# Nanobody mutations against a Bacillota deaminase

The target was 2-iminobutanoate/2-iminopropanoate deaminase from Bacillota.

Target sequence: MNIFLNAAGLKDGCISDAVSLGDFVYVSGQYGEGNSIEEQTMVACHKLSQALSEFGLDLRHVVKFTVYLSDLTKKDKFLSIYKNFIEAPYPAMTVVQVNALEEDAMVSIDAFAINTLRYEKTAQQESCSHNCDTCDGC

Starting nanobody, numbered sequentially along the chain: QLQLVESGGGLVQAGGSMRLSCAASGTIINYFMGWHRQAPGKQRELVAKILYRVALYDDSVKGRFTISRDNTKNTVYLQMNSLKVEDTAVYYCAAQDVNNAKRKYWGQGTQVTVSS

The predicted pose of the binder on its target:
């Protein structure tokens, strides 16, 4: 038993939705219901965000996405929705076509994220320590 | 058991504007929220839907209607501009659980009438 592995969610009795070890977070492939790749992409991105939130993270912490499409000619439609969930600086991405996806999905997306929250908190504390009007240490 | 209550409907002149609101009885953050409409003698049809800050629109309303949501108030809005007589319908708020597609809720509807 790996006592350092922190897991969130459970799928099929033996797969976590996401796992962390140290700062590294791996999110299982997410897909969603919908009649179009646009709808499915919206749900998949939301589910990725839900999984990351179990570790206090969101999509801005993703370093790499891997995108699996049943039909690569629909990549532009996928991107037209995906871009609304992401802001610069943009993560890395691989897009591939596969023969089949779970539940006949049109898209599945997995993610690799890095937990940077402690570095963000340290930056906030250092900024506060330089403000003598609000810190008693002045 | 999410309950949805629409408001803001009524009579408006063609070319005018109207804003519909949909208040939910609980948190909506994990719901695909949407507006549908049903004109007399027609099937109910999707107008717009939103998840997170991303929206999809029926082609007939693109550029005229804007859907938005406020998760802190558990409320969804439909801003309708440049209204046409053919927009006359009962407008329904809908919620679909993104984690369970069978969990779907509807409001009672609000009448929108556009006069020429």
């Amino acid at each position: 038993m790996n006592i350092f592995l922190n897991a969130a969610g459970l799928k099929d009795g033996c797969i976590s939705d996401a796992v962390s070890l140290g700062d590294f977070v791996y999110v299982s492939g997410q897909y969603g219901e919908g009649n179009s790749i646009e709808e499915q992409t919206m749900v998949a991105c939301h589910k990725l965000s839900q999984a990351l939130s179990e570790f206090g993270l969101d999509l801005r912490h993703v370093v790499k996405f891997t995108v699996y499409l049943s039909d690569l000619t629909k990549k532009d439609k996928f991107l037209s929705i995906y871009k609304n969930f992401i802001e610069a600086p943009y993560p890395a991405m691989t897009v591939v076509q596969v023969n089949a996806l779970e539940e006949d999905a049109m898209v599945s997306i997995d993610a690799f994220a890095i937990n940077t929250l402690r570095y963000e908190k340290t930056a906030q504390q250092e900024s506060c320590s330089h403000n003598c009007d609000t810190c008693d240490g002045c | 058991q999410l309950q949805l209550v629409e408001s803001g409907g009524g009579l408006v002149q063609a070319g005018g504007s109207m804003r519909l609101s949909c208040a939910a009885s609980g948190t909506i953050i994990n719901y695909f929220m949407g507006w549908h409409r049903q004109a007399p003698g027609k099937q109910r049809e999707l107008v717009a839907k939103i998840l997170y800050r991303v929206a999809l629109y029926d082609d007939s309303v693109k550029g005229r209607f804007t859907i938005s949501r406020d998760n802190t108030k558990n409320t969804v809005y439909l801003q309708m501009n440049s209204l046409k007589v053919e927009d006359t319908a009962v407008y329904y708020c809908a919620a679909q659980d993104v984690n369970n597609a069978k969990r779907k809720y509807w409001g009672q509807g609000t009448q929108v009438t556009v006069s020429s």

All structures and outcomes below were predicted computationally, and none was checked by experiment.

## Trial 1: F32→L, L51→R, R53→H

Together, F32→L, L51→R and R53→H scored far below the starting design, which remained the baseline. Originally, binder F32 in CDR1 and L51 in CDR2 lay against M42 and V43 on a target helix, with L51 also reaching H46. Binder R53 hydrogen-bonded to the backbone of target N84 and formed a salt bridge with E87. The variant could not be placed reliably. Putting a charged arginine against a hydrophobic patch was a plausible cause, though the other mutations may have contributed.

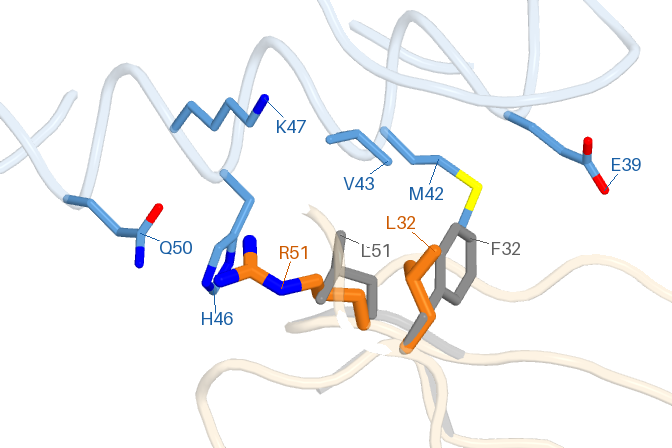
L51→R and F32→L overlaid on the baseline pose, with old side chains gray, new ones orange, and target E39, M42, V43, H46, K47 and Q50 blue. Each close-up shows one of several predicted models, with close polar atoms joined by dashes; only those that persist from model to model count as bonds in the text.

## Trial 2: K49→H, L51→R, V98→I

The combination of K49→H, L51→R and V98→I was predicted to be strongly deleterious. In the baseline, binder K49 formed a salt bridge with target E39, and V98 in CDR3 rested on target H46. Histidine, shorter and mostly uncharged, would replace that lysine poorly. No dependable complex emerged, and L51→R was the mutation shared with trial 1.

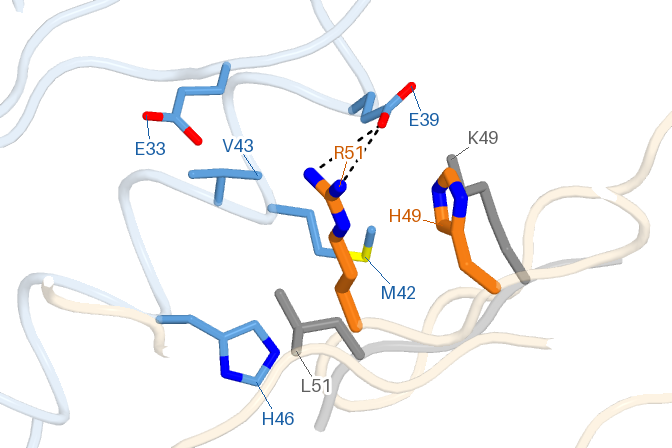
L51→R and K49→H beside target E33, E39, M42, V43 and H46.

## Trial 3: R53→K, V54→I, N99→Y

With R53→K, V54→I and N99→Y, the design scored above the baseline and replaced it. Binder N99 had only grazed target K47 and Q50, whereas Y99 packed against K47, as aromatic rings often do along a lysine's hydrocarbon stem. K53 gave up the arginine's hydrogen bond and salt bridge, while I54 kept target M42, N84 and F85 but lost I81.

Elsewhere, binder F32 gained contact with target E39, and V98 with V43, while binder N30 lost its hydrogen bond to Q50 and L56 its contact with E38. The added packing may have outweighed the losses, but no single mutation could be credited.

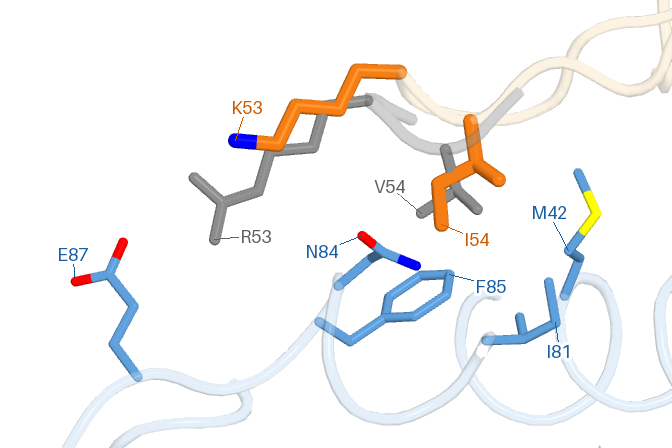
V54→I and R53→K with target M42, I81, N84, F85 and E87.

## Trial 4: F32→N

F32→N alone fell far below the new baseline. The phenylalanine ring had covered target E39, M42 and V43, which asparagine only skimmed. A backbone hydrogen bond between binder A101 and target E33 also disappeared. A small polar amide apparently could not stand in for a broad nonpolar surface on this part of the helix.

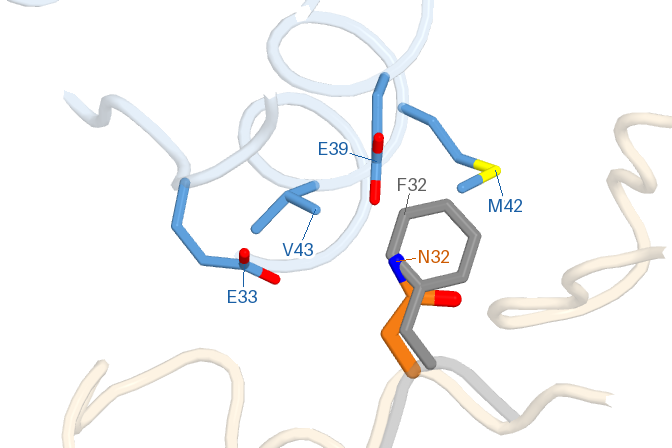
F32→N near target E33, E39, M42 and V43.

## Trial 5: L51→I, Y99→F, A101→V

L51→I, Y99→F and A101→V were jointly predicted to be highly deleterious. The baseline had binder L51 on target M42, V43 and H46, Y99 on K47, and A101 on E33, but the variant's placement was too uncertain to read contacts from. Isoleucine branches closer to the backbone than leucine, so shape may have mattered at 51, although the missing tyrosine hydroxyl or the new valine could also have been responsible.

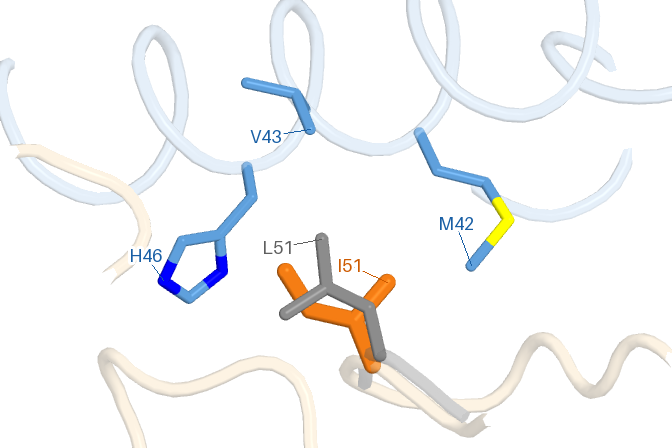
L51→I against target M42, V43 and H46.

## Trial 6: L51→Q

The single mutation L51→Q scored far below the baseline. Leucine's packing on target M42, V43 and H46 gave way to a prediction with no settled binding mode, and this time position 51 was isolated. Glutamine is roughly leucine's size, which suggested that its polar end was a poor match for the methionine and valine.

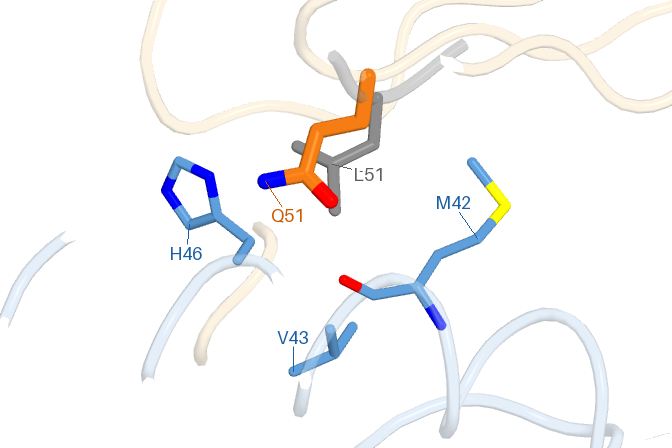
L51→Q with target M42, V43 and H46.

## Trial 7: K53→R, I54→V, A101→P

K53→R, I54→V and A101→P were predicted to be beneficial as a set, and all were carried forward. The first two restored starting residues: V54 touched target M42, N84 and F85 just as isoleucine had, while R53 found no consistent partner in this model. P101 stayed against target E33 but lost the backbone hydrogen bond, and binder L56 regained target E38.

These contacts did not clearly explain the gain. Proline restricts backbone motion and may have steadied CDR3, but this trial did not separate its effect from the others.

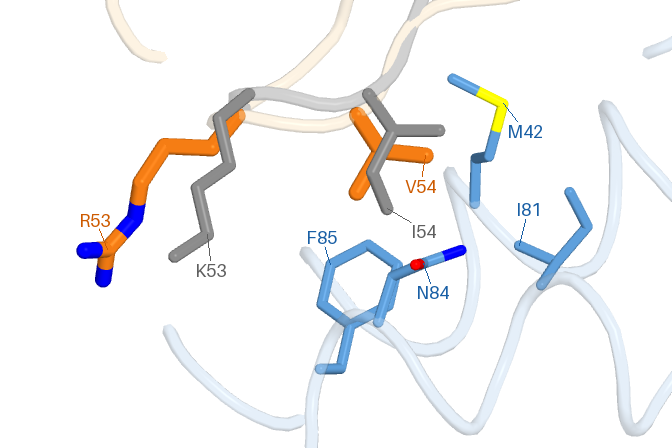
I54→V and K53→R alongside target M42, I81, N84 and F85.

## Trial 8: L51→V, Y99→R, P101→N

Introducing L51→V, Y99→R and P101→N dropped the design far below the baseline, leaving no trustworthy arrangement of the complex. Valine may have been too short to reproduce leucine's contacts on the helix, and R99 would have put a positive charge where tyrosine had lain against target K47. Neither effect could be separated from the loss of proline beside target E33.

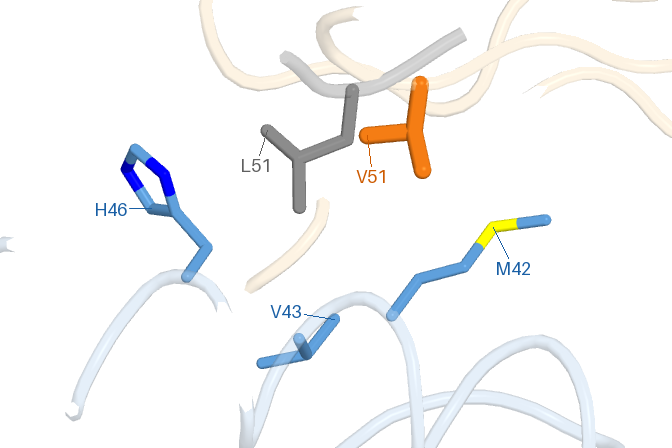
L51→V next to target M42, V43 and H46.

## Trial 9: L51→E

On its own, L51→E was predicted to be severely deleterious. The nanobody again lacked a well-defined position on the target. Burying a carboxylate where leucine had covered target M42 and V43 would mean stripping away its water for little return. With trial 6, this pointed to a need for nonpolar packing at 51.

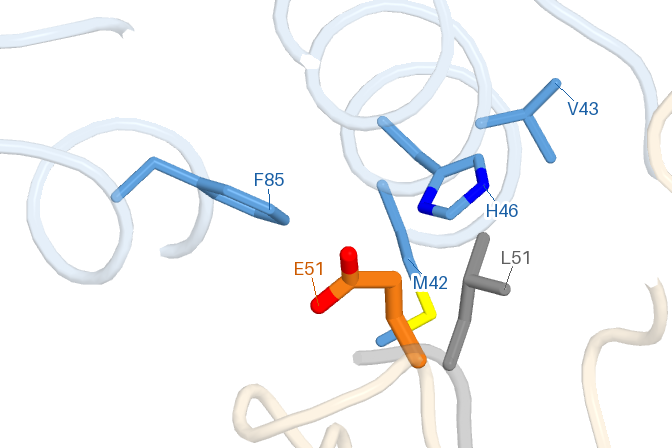
L51→E among target M42, V43, H46 and F85.

## Trial 10: I29→V, F32→Y, L51→N

The variant carrying I29→V, F32→Y and L51→N scored far below the baseline. Binder I29 had only brushed target H46, whereas F32 and L51 had both covered M42 and V43. The new contacts could not be assigned with confidence. A polar residue at 51 could have been enough to explain the drop, so little could be concluded about V29 or Y32.

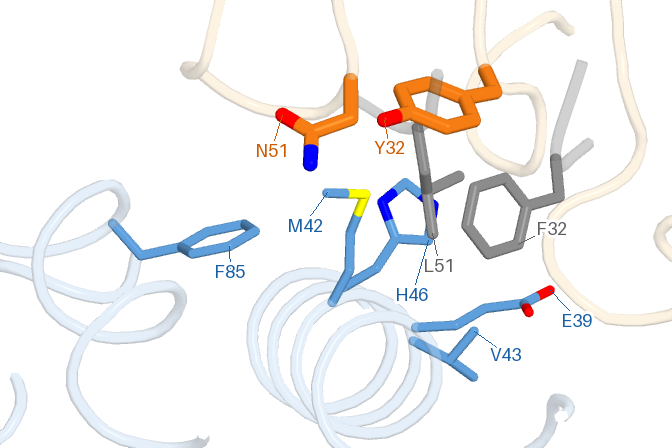
L51→N and F32→Y with target E39, M42, V43, H46 and F85.

## Trial 11: Y52→D

Y52→D scored far above the baseline and was kept. The binder's tyrosine had packed only on target F85. Aspartate preserved that contact while also packing against target H46 and hydrogen-bonding to it. The likely advantage was a short polar side chain placed to engage the histidine, right beside the hydrophobic contact made by binder L51. Aspartate's gain here, one position from where glutamate had cost so much, showed how local these preferences were.

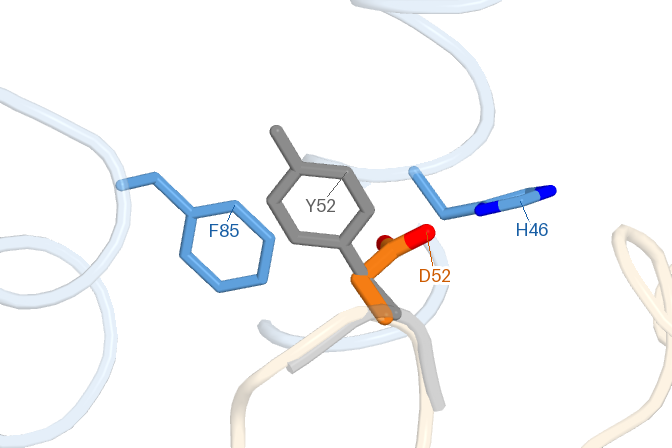
Y52→D beside target H46 and F85.

## Trial 12: N30→P, K49→Q, L56→D

N30→P, K49→Q and L56→D together were predicted to be strongly deleterious. P30 lost the hydrogen bond to target H46, and Q49 still touched target E39 but could not form the salt bridge. Binder L56 had lain on E38, E39 and M42, while D56 contacted E38, M42 and I81. Binder V98 also shifted from target V43 to K47.

Removing a positive charge and adding a negative one near the target's glutamates probably hurt, though the lost hydrogen bond may have mattered too.

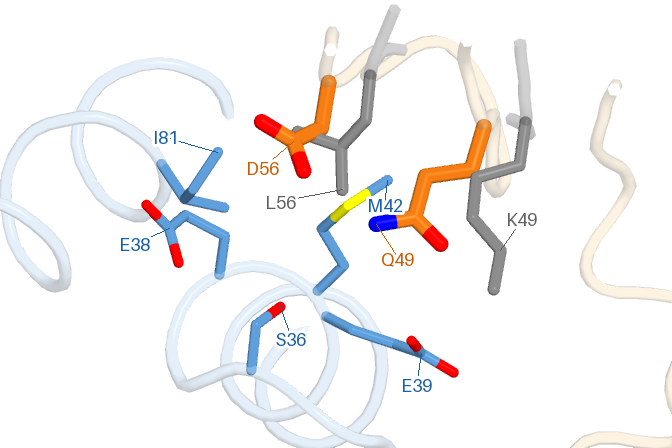
L56→D and K49→Q near target S36, E38, E39, M42 and I81.

## Trial 13: P101→S

P101→S was predicted to be neutral, so the baseline kept proline. Serine maintained the packing on target E33 and added a hydrogen bond to it. Such a bond can yield little when it merely replaces bonds to water. The result also argued against proline's rigidity being essential here.

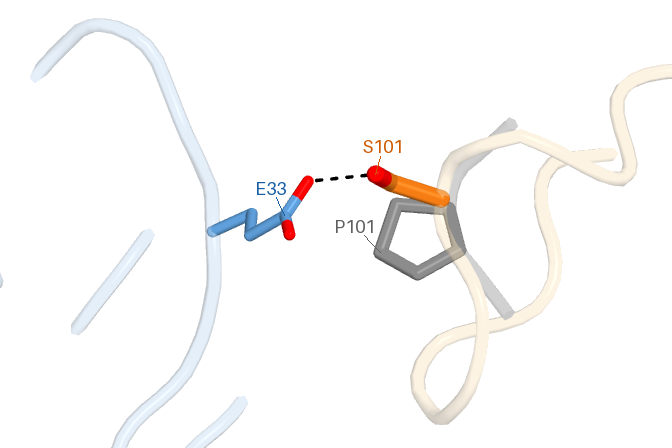
P101→S with target E33.

## Trial 14: I50→Y, R53→P, L56→Y

Combining I50→Y, R53→P and L56→Y put the design far below the baseline. Binder I50 had made no persistent target contact, and Y50 scarcely reached M42. R53, which in this baseline hydrogen-bonded to the backbone of target N84, became a proline resting on F85. Y56 lost leucine's packing on target E38, E39 and M42.

Binder D52, though unchanged, lost both its hydrogen bond and its packing with target H46, while binder I29 gained contact there. This suggested that the bulky rings, the proline or both had disturbed how CDR2 sat on the target.

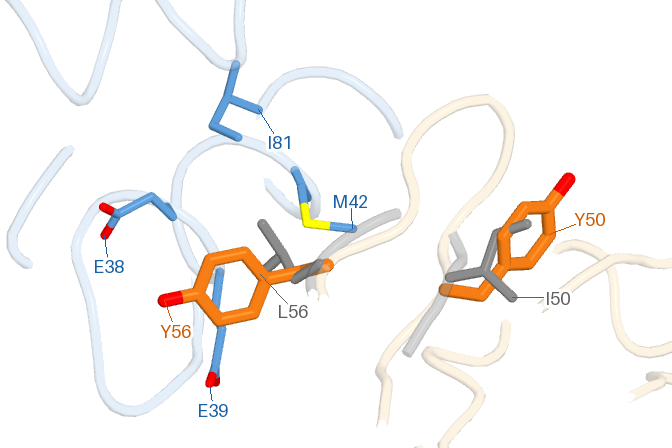
L56→Y and I50→Y alongside target E38, E39, M42 and I81.

## Trial 15: P101→Y

P101→Y scored about level with the baseline and was not adopted. Tyrosine retained the contact with target E33 and extended it to G34, without a predicted benefit. Since proline, serine and tyrosine performed alike, position 101 appeared tolerant of both size and polarity.

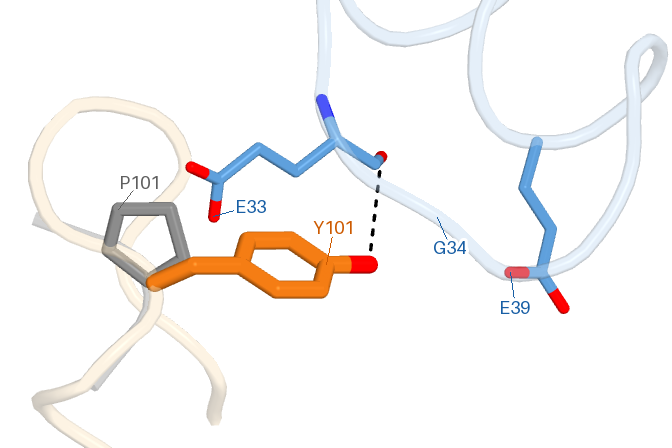
P101→Y near target E33, G34 and E39.

## Trial 16: D52→N

The prediction for D52→N was neutral, and aspartate stayed. Asparagine made the same hydrogen bond to target H46 and the same packing on H46 and F85, while binder R53 picked up contact with F85. Because the amide has nearly aspartate's shape without its charge, the gain in trial 11 probably came from size and hydrogen bonding rather than charge attraction.

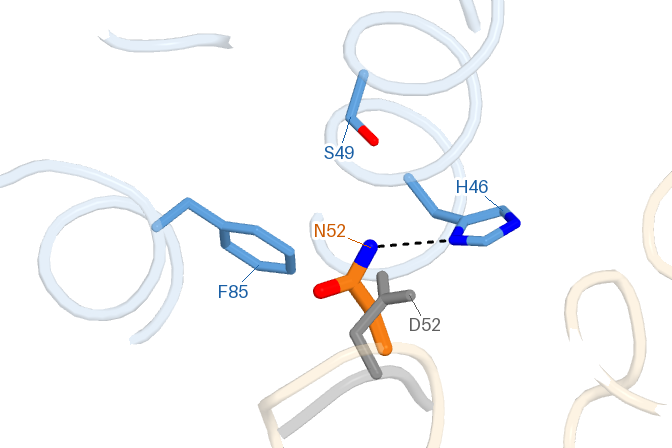
D52→N with target H46, S49 and F85.

## Trial 17: F32→Y, L51→G, D52→Y

F32→Y, L51→G and D52→Y together scored far below the baseline, and no credible bound structure was obtained. Glycine removed the side chain that had covered target M42, V43 and H46, while tyrosine at 52 reversed the favorable mutation of trial 11. Either could have accounted for a large drop, leaving the effect of Y32 unresolved.

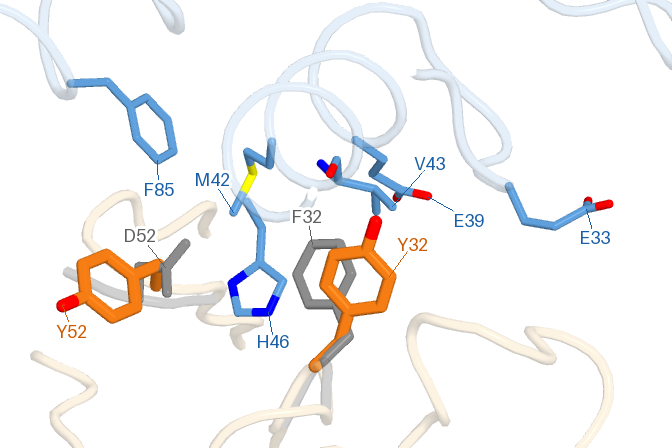
D52→Y and F32→Y overlaid on the baseline pose, with target E33, E39, M42, V43, H46 and F85.

## The best design and what the target favored

The best design was the one from trial 11. It scored far above the start, from which it differed by Y52→D, N99→Y and A101→P, and its interface was predicted with confidence.

Final sequence: QLQLVESGGGLVQAGGSMRLSCAASGTIINYFMGWHRQAPGKQRELVAKILDRVALYDDSVKGRFTISRDNTKNTVYLQMNSLKVEDTAVYYCAAQDVYNPKRKYWGQGTQVTVSS

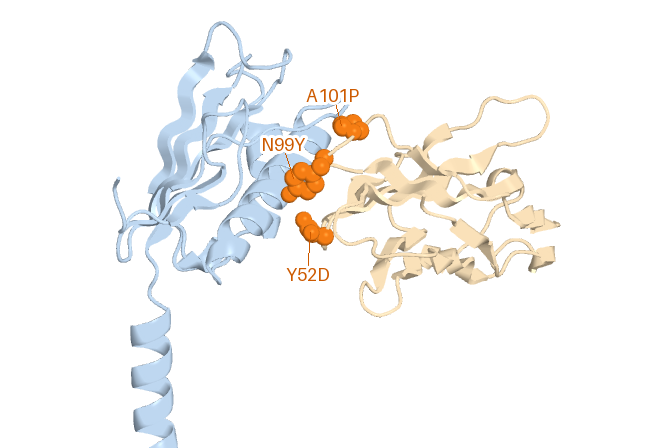
The final complex, with the target pale blue, the nanobody pale orange, and side chains that differ from the start as orange spheres.

The predictions favored hydrophobic cover for target M42 and V43, supplied by binder F32 and L51. Single polar replacements at either position were very costly. Every variant lacking L51 fared badly, although isoleucine and valine were tried only alongside other mutations. Binder V54 extended the nonpolar surface across target M42 and F85, and L56 across E38, E39 and M42.

Beside that patch, the clearest predicted gain came from a short hydrogen-bonding residue at binder position 52, with aspartate or asparagine engaging target H46. The best model also paired binder N30 with H46, K49 with E39 and R53 with the backbone of N84, while binder V98 and Y99 packed on V43 and K47, respectively. Support for these five positions, as for 54 and 56, was less direct because none was mutated alone. Position 101 accepted proline, serine or tyrosine.

Overall, the predictions favored keeping F32 and L51, placing D or N at 52, and retaining lysine at 49 and leucine at 56. They argued against polar or charged side chains at 51, a small polar residue at 32, tyrosine at 52 and, more tentatively, added negative charge near target E38 and E39 or a CDR2 rebuilt with bulky rings and proline.